A tryptophan on one of the target's helices stood out at this binding site, its broad ring offering a surface for nonpolar side chains among several arginines and lysines. The target was a TfoX C-terminal domain-containing protein from Rhodobacterales, possibly just one domain of it, and the starting design was a 63-residue minibinder.

Target sequence: MGTPLDSLRNIGPAMTDRFVRIGIRDVEGFRAMGADAAYARMLTEGERPHIMVFTAMVLALQGRDWRALSSADKADIKARYTSCRTLVEKGELPPPAQDPDEAAISPELSAFLDHMGLSPR

Starting binder: PKYTKEDREAAEALRKLLRAYDKDKEAEVYDFFAKIEKRLGENNILDYFLEFFDDDDFEPFFN

Here is the predicted structure of the unmutated complex.
């Protein structure tokens, strides 16, 4: 059991449900996929395009609030959002954003968390 | 309804601000974001945007 998605800034119950539909159940899974690949998968599931959804996902992974966007941030978000939409229209997806070794909770940590309280008995 | 009349009125005000958006209005947009976030909680602002706004509403903000 990983870190709850709603522990991230900007992520509430409805967004948590959207993540679960694409197979992301925790923050660790979201971080491994990255905002671009995750958002593109949401689009393939039929979610209507919404730049503020993508923005919120980017900011959530960065731990930033909405008032922190510079002009460079907005340009980066717009380019990545447009790329997600273009790729999905072509039947493609962005690659996952993180190195699998960096993105995953180690097997040892996962087992430790299970034994320490996420599997009560 | 999930959202109050105040929530709907705030969304309409923000939508009008975004329709007339230019760089002089950027501080006002962030002020709206802060007010919405304070009232709804930081985890719920996105659900609010999904409820009341379409993608095209924010296009001027990202230019």
């Amino acid at each position: 059991m990983g870190t709850p998605l709603d522990s991230l800034r900007n992520i509430g119950p409805a967004m948590t449900d959207r993540f679960v539909r694409i197979g992301i159940r925790d923050v660790e899974g979201f971080r491994a996929m990255g905002a671009d690949a995750a958002y593109a998968r949401m689009l393939t599931e039929g979610e209507r395009p919404h730049i503020m959804v993508f923005t919120a996902m980017v900011l959530a992974l960065q731990g930033r609030d909405w008032r922190a966007l510079s002009s460079a941030d907005k340009a980066d978000i717009k380019a990545r959002y447009t790329s997600c939409r273009t790729l999905v229209e072509k039947g493609e997806l962005p690659p996952p954003a993180q190195d699998p070794d960096e993105a995953a909770i180690s097997p040892e940590l996962s087992a430790f968390l299970d034994h320490m309280g996420l599997s009560p008995r | 309804p999930k959202y109050t009349k105040e929530d709907r009125e705030a969304a309409e005000a923000l939508r009008k601000l975004l329709r007339a958006y230019d760089k002089d209005k950027e501080a006002e947009v962030y002020d709206f974001f802060a007010k919405i976030e304070k009232r709804l909680g930081e985890n719920n602002i996105l659900d609010y945007f999904l409820e009341f706004f379409d993608d095209d509403d924010f296009e001027p903000f990202f230019n």

All structures and outcomes here were computed, and none was measured. Each round mutated the incumbent, the best binder up to that point, and was judged against it.

## Round 1: L50E

With L50E in place, predicted binding rose. Leu50, on the binder's third helix, had rested against the target's Arg18, His50 and Val53. Glutamate stayed against the latter two and formed a salt bridge with Arg18, an attraction between opposite charges that probably outweighed the nearness of the target's acidic Glu47. This variant became the incumbent.

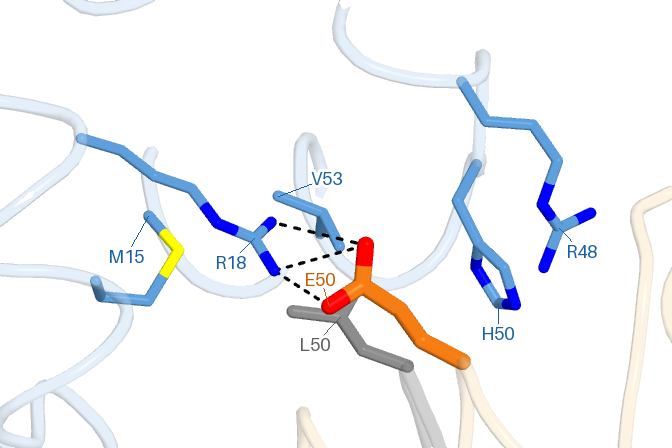
L50E near the target's Arg18, His50 and Val53, with the old side chain gray, the new one orange and target residues blue. Throughout, dashed lines are the polar contacts of just the one model drawn; the text follows the consensus of the predictions, so the two can differ.

## Round 2: L46W and F61I

For the variant with L46W and F61I, predicted affinity fell sharply. At position 46 in the third helix, tryptophan traded leucine's contact with the target's Met15 for Asn10 and Met52, and its bulk may have displaced neighbouring binder rings. In the fourth helix, Ile61 lost phenylalanine's contact with the target's Leu69 and its backbone hydrogen bond to Lys74. Either mutation could have been responsible, and neither was kept.

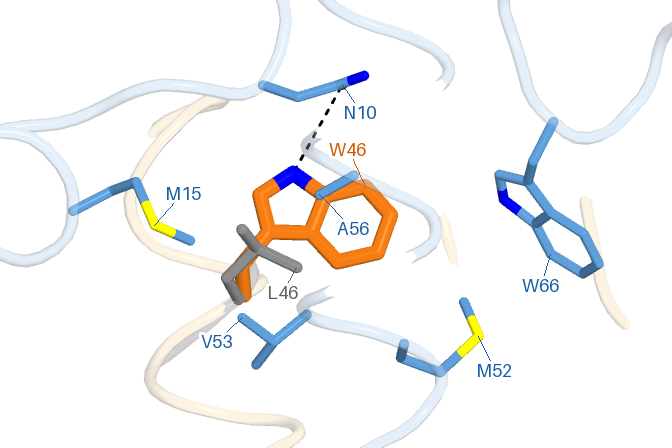
L46W among the target's Asn10, Met15, Met52, Ala56 and Trp66.

## Round 3: F62S

Introduced into the incumbent, F62S produced a large loss in modelled binding. Phe62, near the binder's C-terminus, had nestled among the target's Ile51, Met52, Lys74 and Ile77. Serine hardly reached the target and probably left this largely greasy patch uncovered. Phenylalanine stayed.

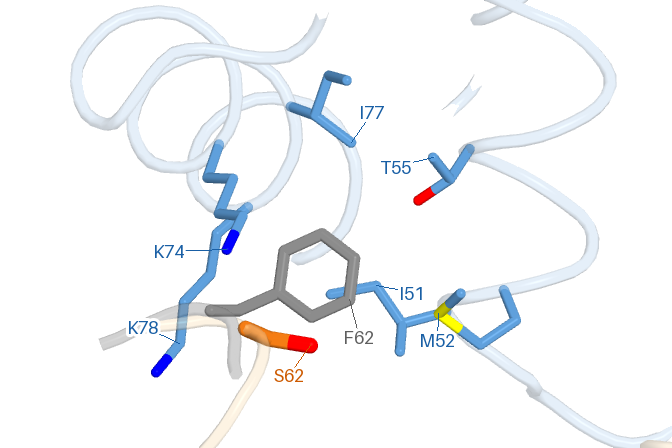
F62S beside the target's Ile51, Met52, Lys74 and Ile77.

## Round 4: F62Q

The F62Q form of the binder was predicted to grip the target about as tightly as the incumbent. Glutamine gave up much of the ring's packing but reached the target's Ile51 and hydrogen-bonded to Thr55. Taken with serine, this suggested that the position needed enough length to engage the target, and that a polar bond could make up for some lost nonpolar contact. The incumbent was unchanged.

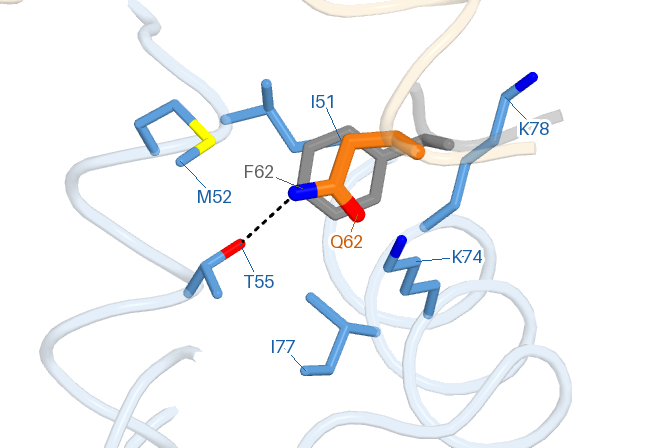
F62Q beside the target's Ile51, Met52 and Thr55.

## Round 5: A27D and E42P

When A27D and E42P were entered together, computed binding improved. Ala27 in the second helix had made no lasting contact, whereas aspartate formed a salt bridge with the target's Arg67, as did the binder's existing Asp31. Loop position 42 only grazed the target's Asn10 before and after. The new charge pairing was the more visible explanation, but proline may have helped by stiffening the loop. Both mutations were carried forward.

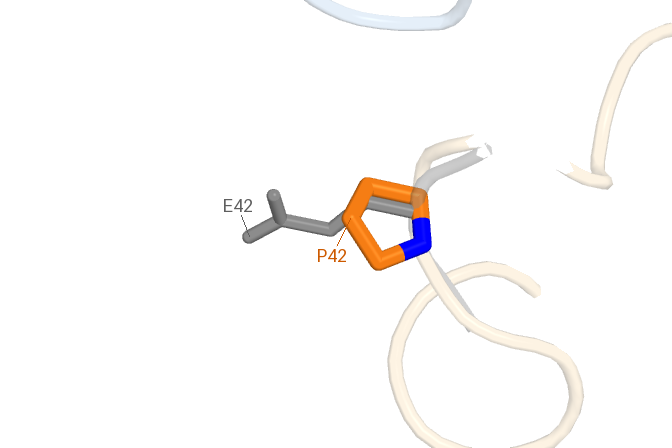
E42P, with no target residue close enough to be drawn.

## Round 6: F53Y

F53Y seemed not to matter for predicted binding. This residue, in the loop after the third helix, hydrogen-bonded to the target's His50 through its backbone, which tyrosine did equally well. The added hydroxyl found no target partner, and the incumbent kept Phe53.

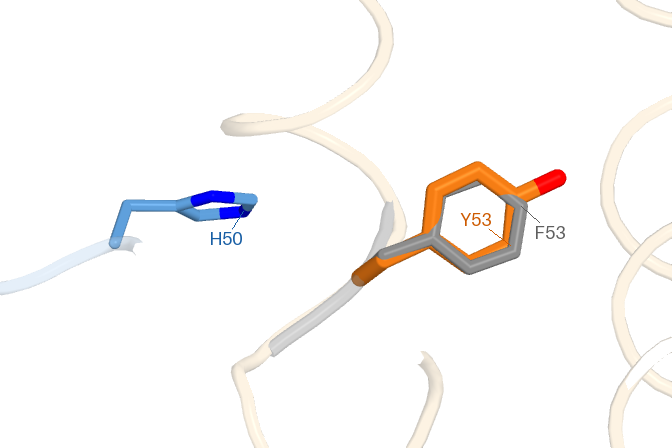
F53Y next to the target's His50.

## Round 7: Y30A and F58P

With Y30A and F58P in place, modelled binding dropped steeply. Tyr30 in the second helix had lain against the target's Trp66 and Arg67 and hydrogen-bonded to the Trp66 backbone; alanine retained only the Arg67 contact. The helix's salt bridges to Arg67 and Lys74 also vanished. Pro58 lost phenylalanine's contact with the target's His50 and may have distorted the fourth helix. The blame could not be divided, and the pair was discarded.

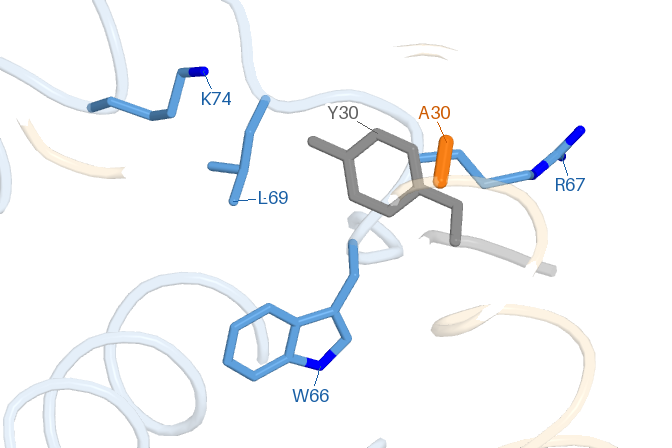
Y30A facing the target's Trp66 and Arg67.

## Round 8: F61Y

For the F61Y variant, expected affinity fell below the incumbent's. Tyrosine still leaned on the target's Lys74 but, like isoleucine earlier, lacked the backbone hydrogen bond to it. The salt bridge from the binder's Glu26 to that lysine disappeared too, so the extra hydroxyl may have unsettled the arrangement around it. Phe61 remained.

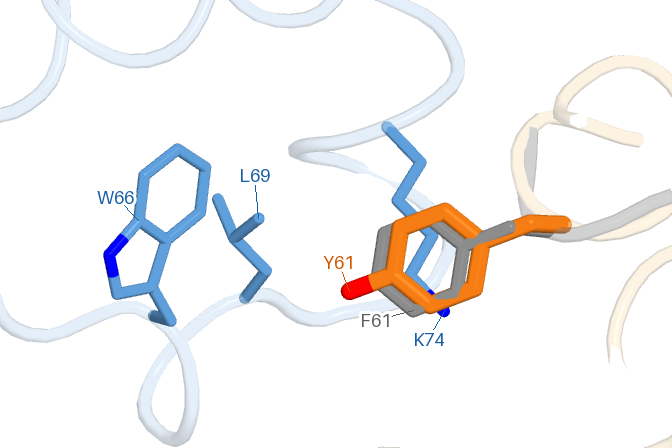
F61Y near the target's Trp66, Leu69 and Lys74.

## Round 9: E50L

Introduced into the incumbent, E50L caused a large loss in predicted binding. Restoring the original leucine preserved the contacts with the target's His50 and Val53 but removed the salt bridge to Arg18. The reversal supported the inference from round 1 that the negative charge was what made glutamate valuable here. Glu50 was retained.

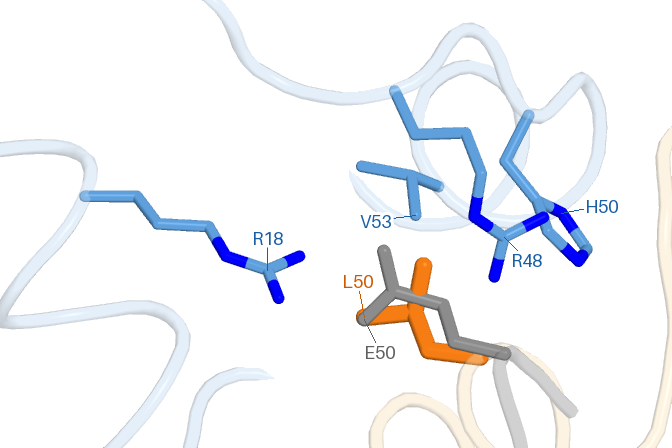
E50L near the target's Arg18, His50 and Val53.

## Round 10: L46G

The L46G form was modelled as holding the target about as firmly as the incumbent. Leucine had touched the target's Met15, Val53, Ala56 and Trp66, and glycine left little more than glancing contact. The binder's nearby Pro42 and Asn43 made new hydrogen bonds to the target's backbone, however, which may have compensated. A well-packed side chain was thus not necessarily indispensable, though with no gain to show, Leu46 stayed.

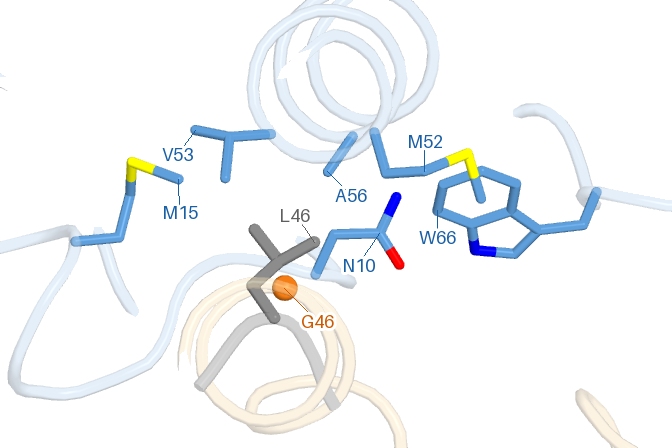
L46G among the target's Asn10, Met15, Val53, Ala56 and Trp66.

## Round 11: F33M

On substituting F33M, computed binding deteriorated. Phe33 in the second helix had spanned the target's Met52 and Trp66, while methionine reached only Trp66. The binder's Phe49 also lost its contact with that tryptophan. A flat, rigid ring probably supported this nonpolar cluster better than a flexible chain, and the mutation was dropped.

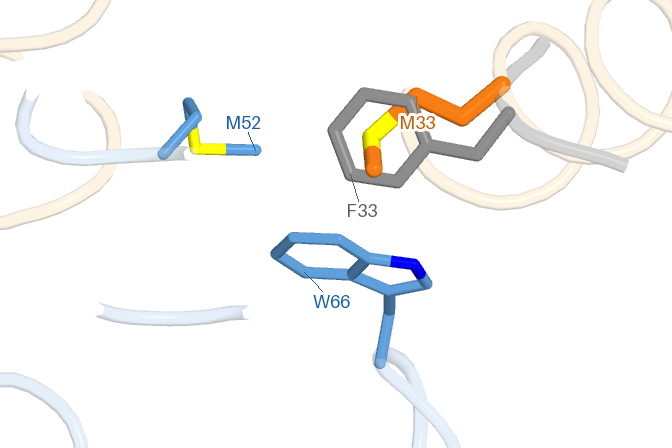
F33M beside the target's Met52 and Trp66.

## Round 12: E50K and F58L

E50K combined with F58L appeared to hurt predicted binding badly. Lys50 gained a salt bridge to the target's Glu47, but put a positive charge beside Arg18 where there had been an attraction. Leu58 kept contact with the target's Met52 and swapped His50 for Ile51. Losing the Arg18 pairing fitted the earlier results at position 50, although the share due to F58L was unknown. Neither was adopted.

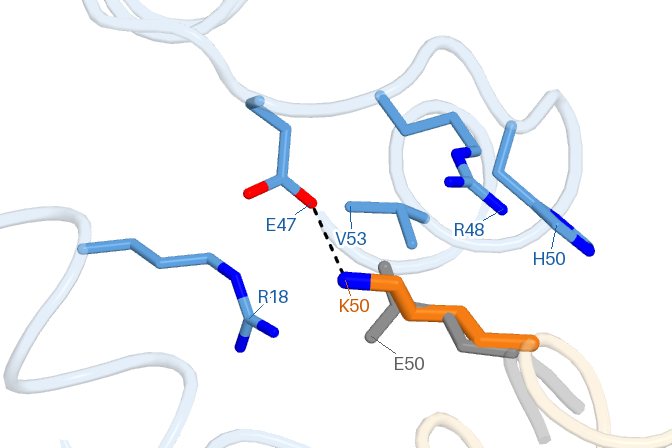
E50K near the target's Arg18, Glu47, His50 and Val53.

## Round 13: E37D and D54P

With E37D and D54P in place, predicted binding declined. Glu37 in the second helix had hydrogen-bonded to the target's Trp66 while sitting near the like-charged Asp65; the shorter aspartate did neither. Loop position 54 merely brushed the target's His50 in both forms, but the binder's Phe49 lost its backbone hydrogen bond to that histidine. Shortened reach or a constrained loop could each have contributed, and the incumbent stood.

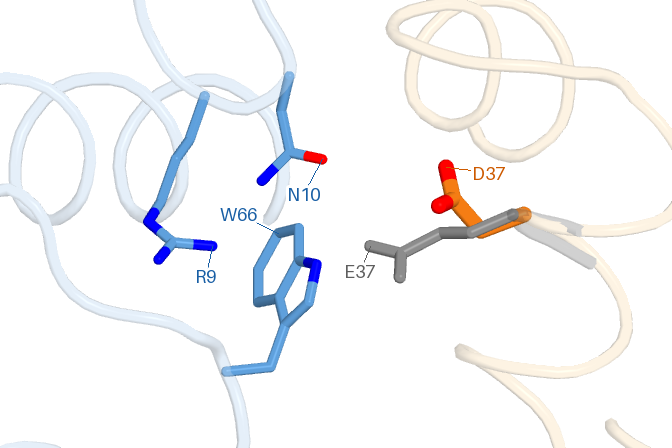
E37D near the target's Arg9, Asn10 and Trp66.

## Round 14: A10L

For the A10L variant, computed affinity rose. Position 10 lay in the binder's first helix, where neither alanine nor leucine made steady contact with the target, and the rest of the interface was unchanged. The contacts therefore did not explain the gain; better packing within the binder was only a conjecture. This variant became the incumbent.

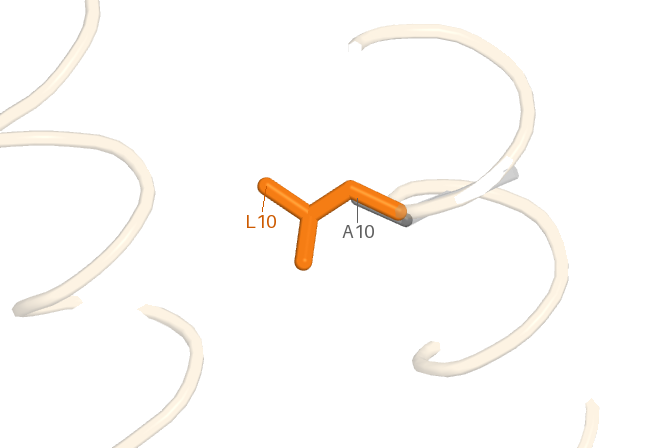
A10L, with no target residue near enough to be shown.

## Round 15: L46F and F49M

Introduced together, L46F and F49M produced a large loss in modelled binding. Phe46, like the earlier tryptophan, left the target's Met15 and touched Asn10 and Met52. Met49, also in the third helix, kept phenylalanine's contacts with the target's His50, Met52 and Trp66, but the binder's Asp27 and Asp31 lost their salt bridges to Arg67. Since glycine was tolerated at position 46, crowding was a plausible cause, though neither aromatic residue was tested there alone. The pair was rejected.

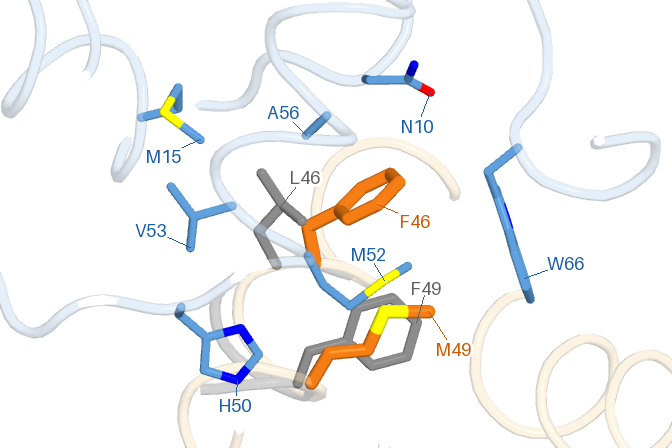
L46F and F49M among the target's Met15, His50, Met52 and Trp66.

## Round 16: D55R

The D55R form was predicted to grip the target far less tightly. Asp55 in the fourth helix had formed a salt bridge with the target's Arg85 and hydrogen bonds to Tyr81 and the Ile51 backbone. Arginine lost all of these, settled against the target's Pro49 and brought like charge close to Arg85. The spot apparently suited a short, negative hydrogen-bond acceptor, and Asp55 was kept.

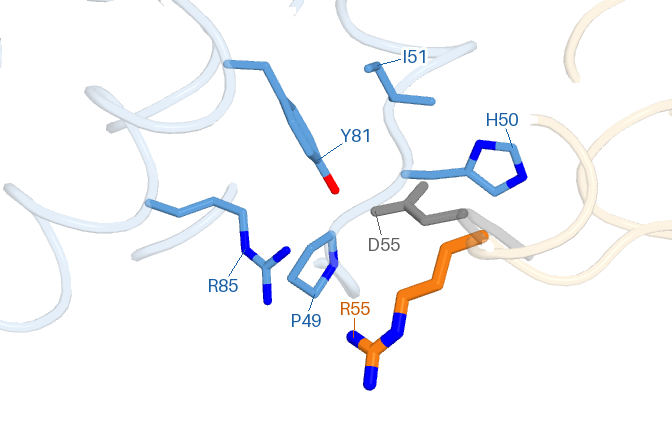
D55R near the target's Pro49, Ile51, Tyr81 and Arg85.

## Round 17: P42R and N44S

After P42R and N44S were entered, predicted binding remained about the same. Neither loop position had been in steady contact with the target, and Ser44 stayed clear of it. Arg42 came near the target's Arg9 at no evident net cost, perhaps because an exposed loop lets like charges stay solvated. The incumbent was not replaced.

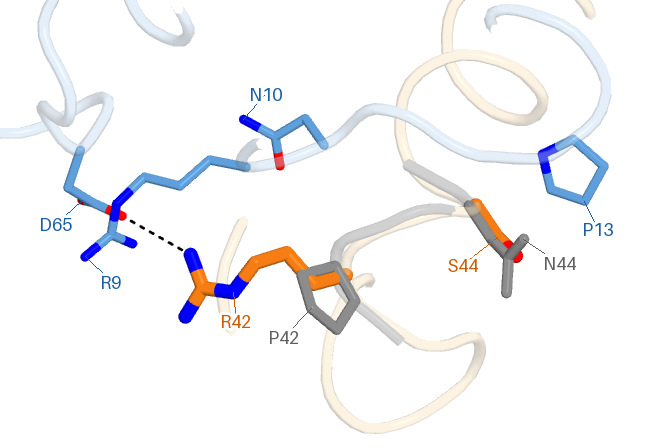
P42R and N44S near the target's Arg9 and Asn10.

## What the predictions favor

The best design was the incumbent from round 14. It carried A10L, A27D, E42P and L50E, and was predicted, with a confidently modelled interface, to bind far better than the starting design.

Final binder: PKYTKEDRELAEALRKLLRAYDKDKEDEVYDFFAKIEKRLGPNNILDYFEEFFDDDDFEPFFN

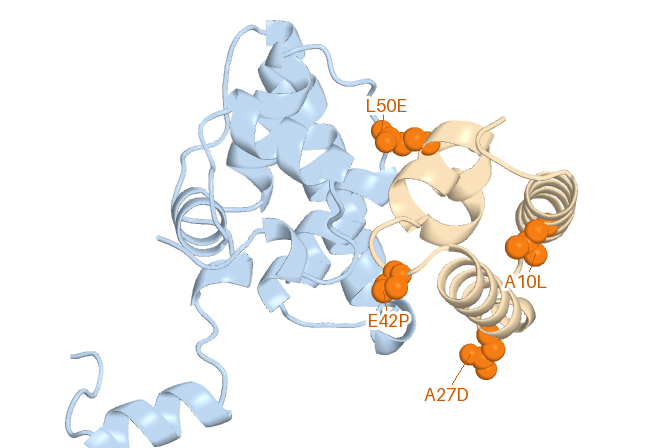
The whole final complex, with the target pale blue, the binder pale orange and side chains that differ from the start as orange spheres.

The predictions favored a nonpolar core bordered by acidic side chains. The best-supported acids were the binder's Glu50, facing the target's Arg18, and Asp55, facing Arg85 and Tyr81. The binder's Asp27 and Asp31 paired with the target's Arg67, and Glu26 with Lys74, though none was tested alone.

In the core, phenylalanine was preferred at binder position 33, against the target's Met52 and Trp66, and at 61, against Lys74. Position 62 needed a side chain that reached the target's Ile51, with phenylalanine and glutamine both serving. The binder's Tyr30, Phe49 and Phe58 looked worth keeping, on the weaker evidence of paired mutations. Away from the interface, leucine was favored over alanine at position 10, while positions 42, 44 and 53 tolerated the changes tried.

The predictions argued against removing or reversing the negative charge at binder positions 50 and 55, shrinking 62 to serine, adding a hydroxyl at 61 and, more tentatively, placing a bulky ring at 46.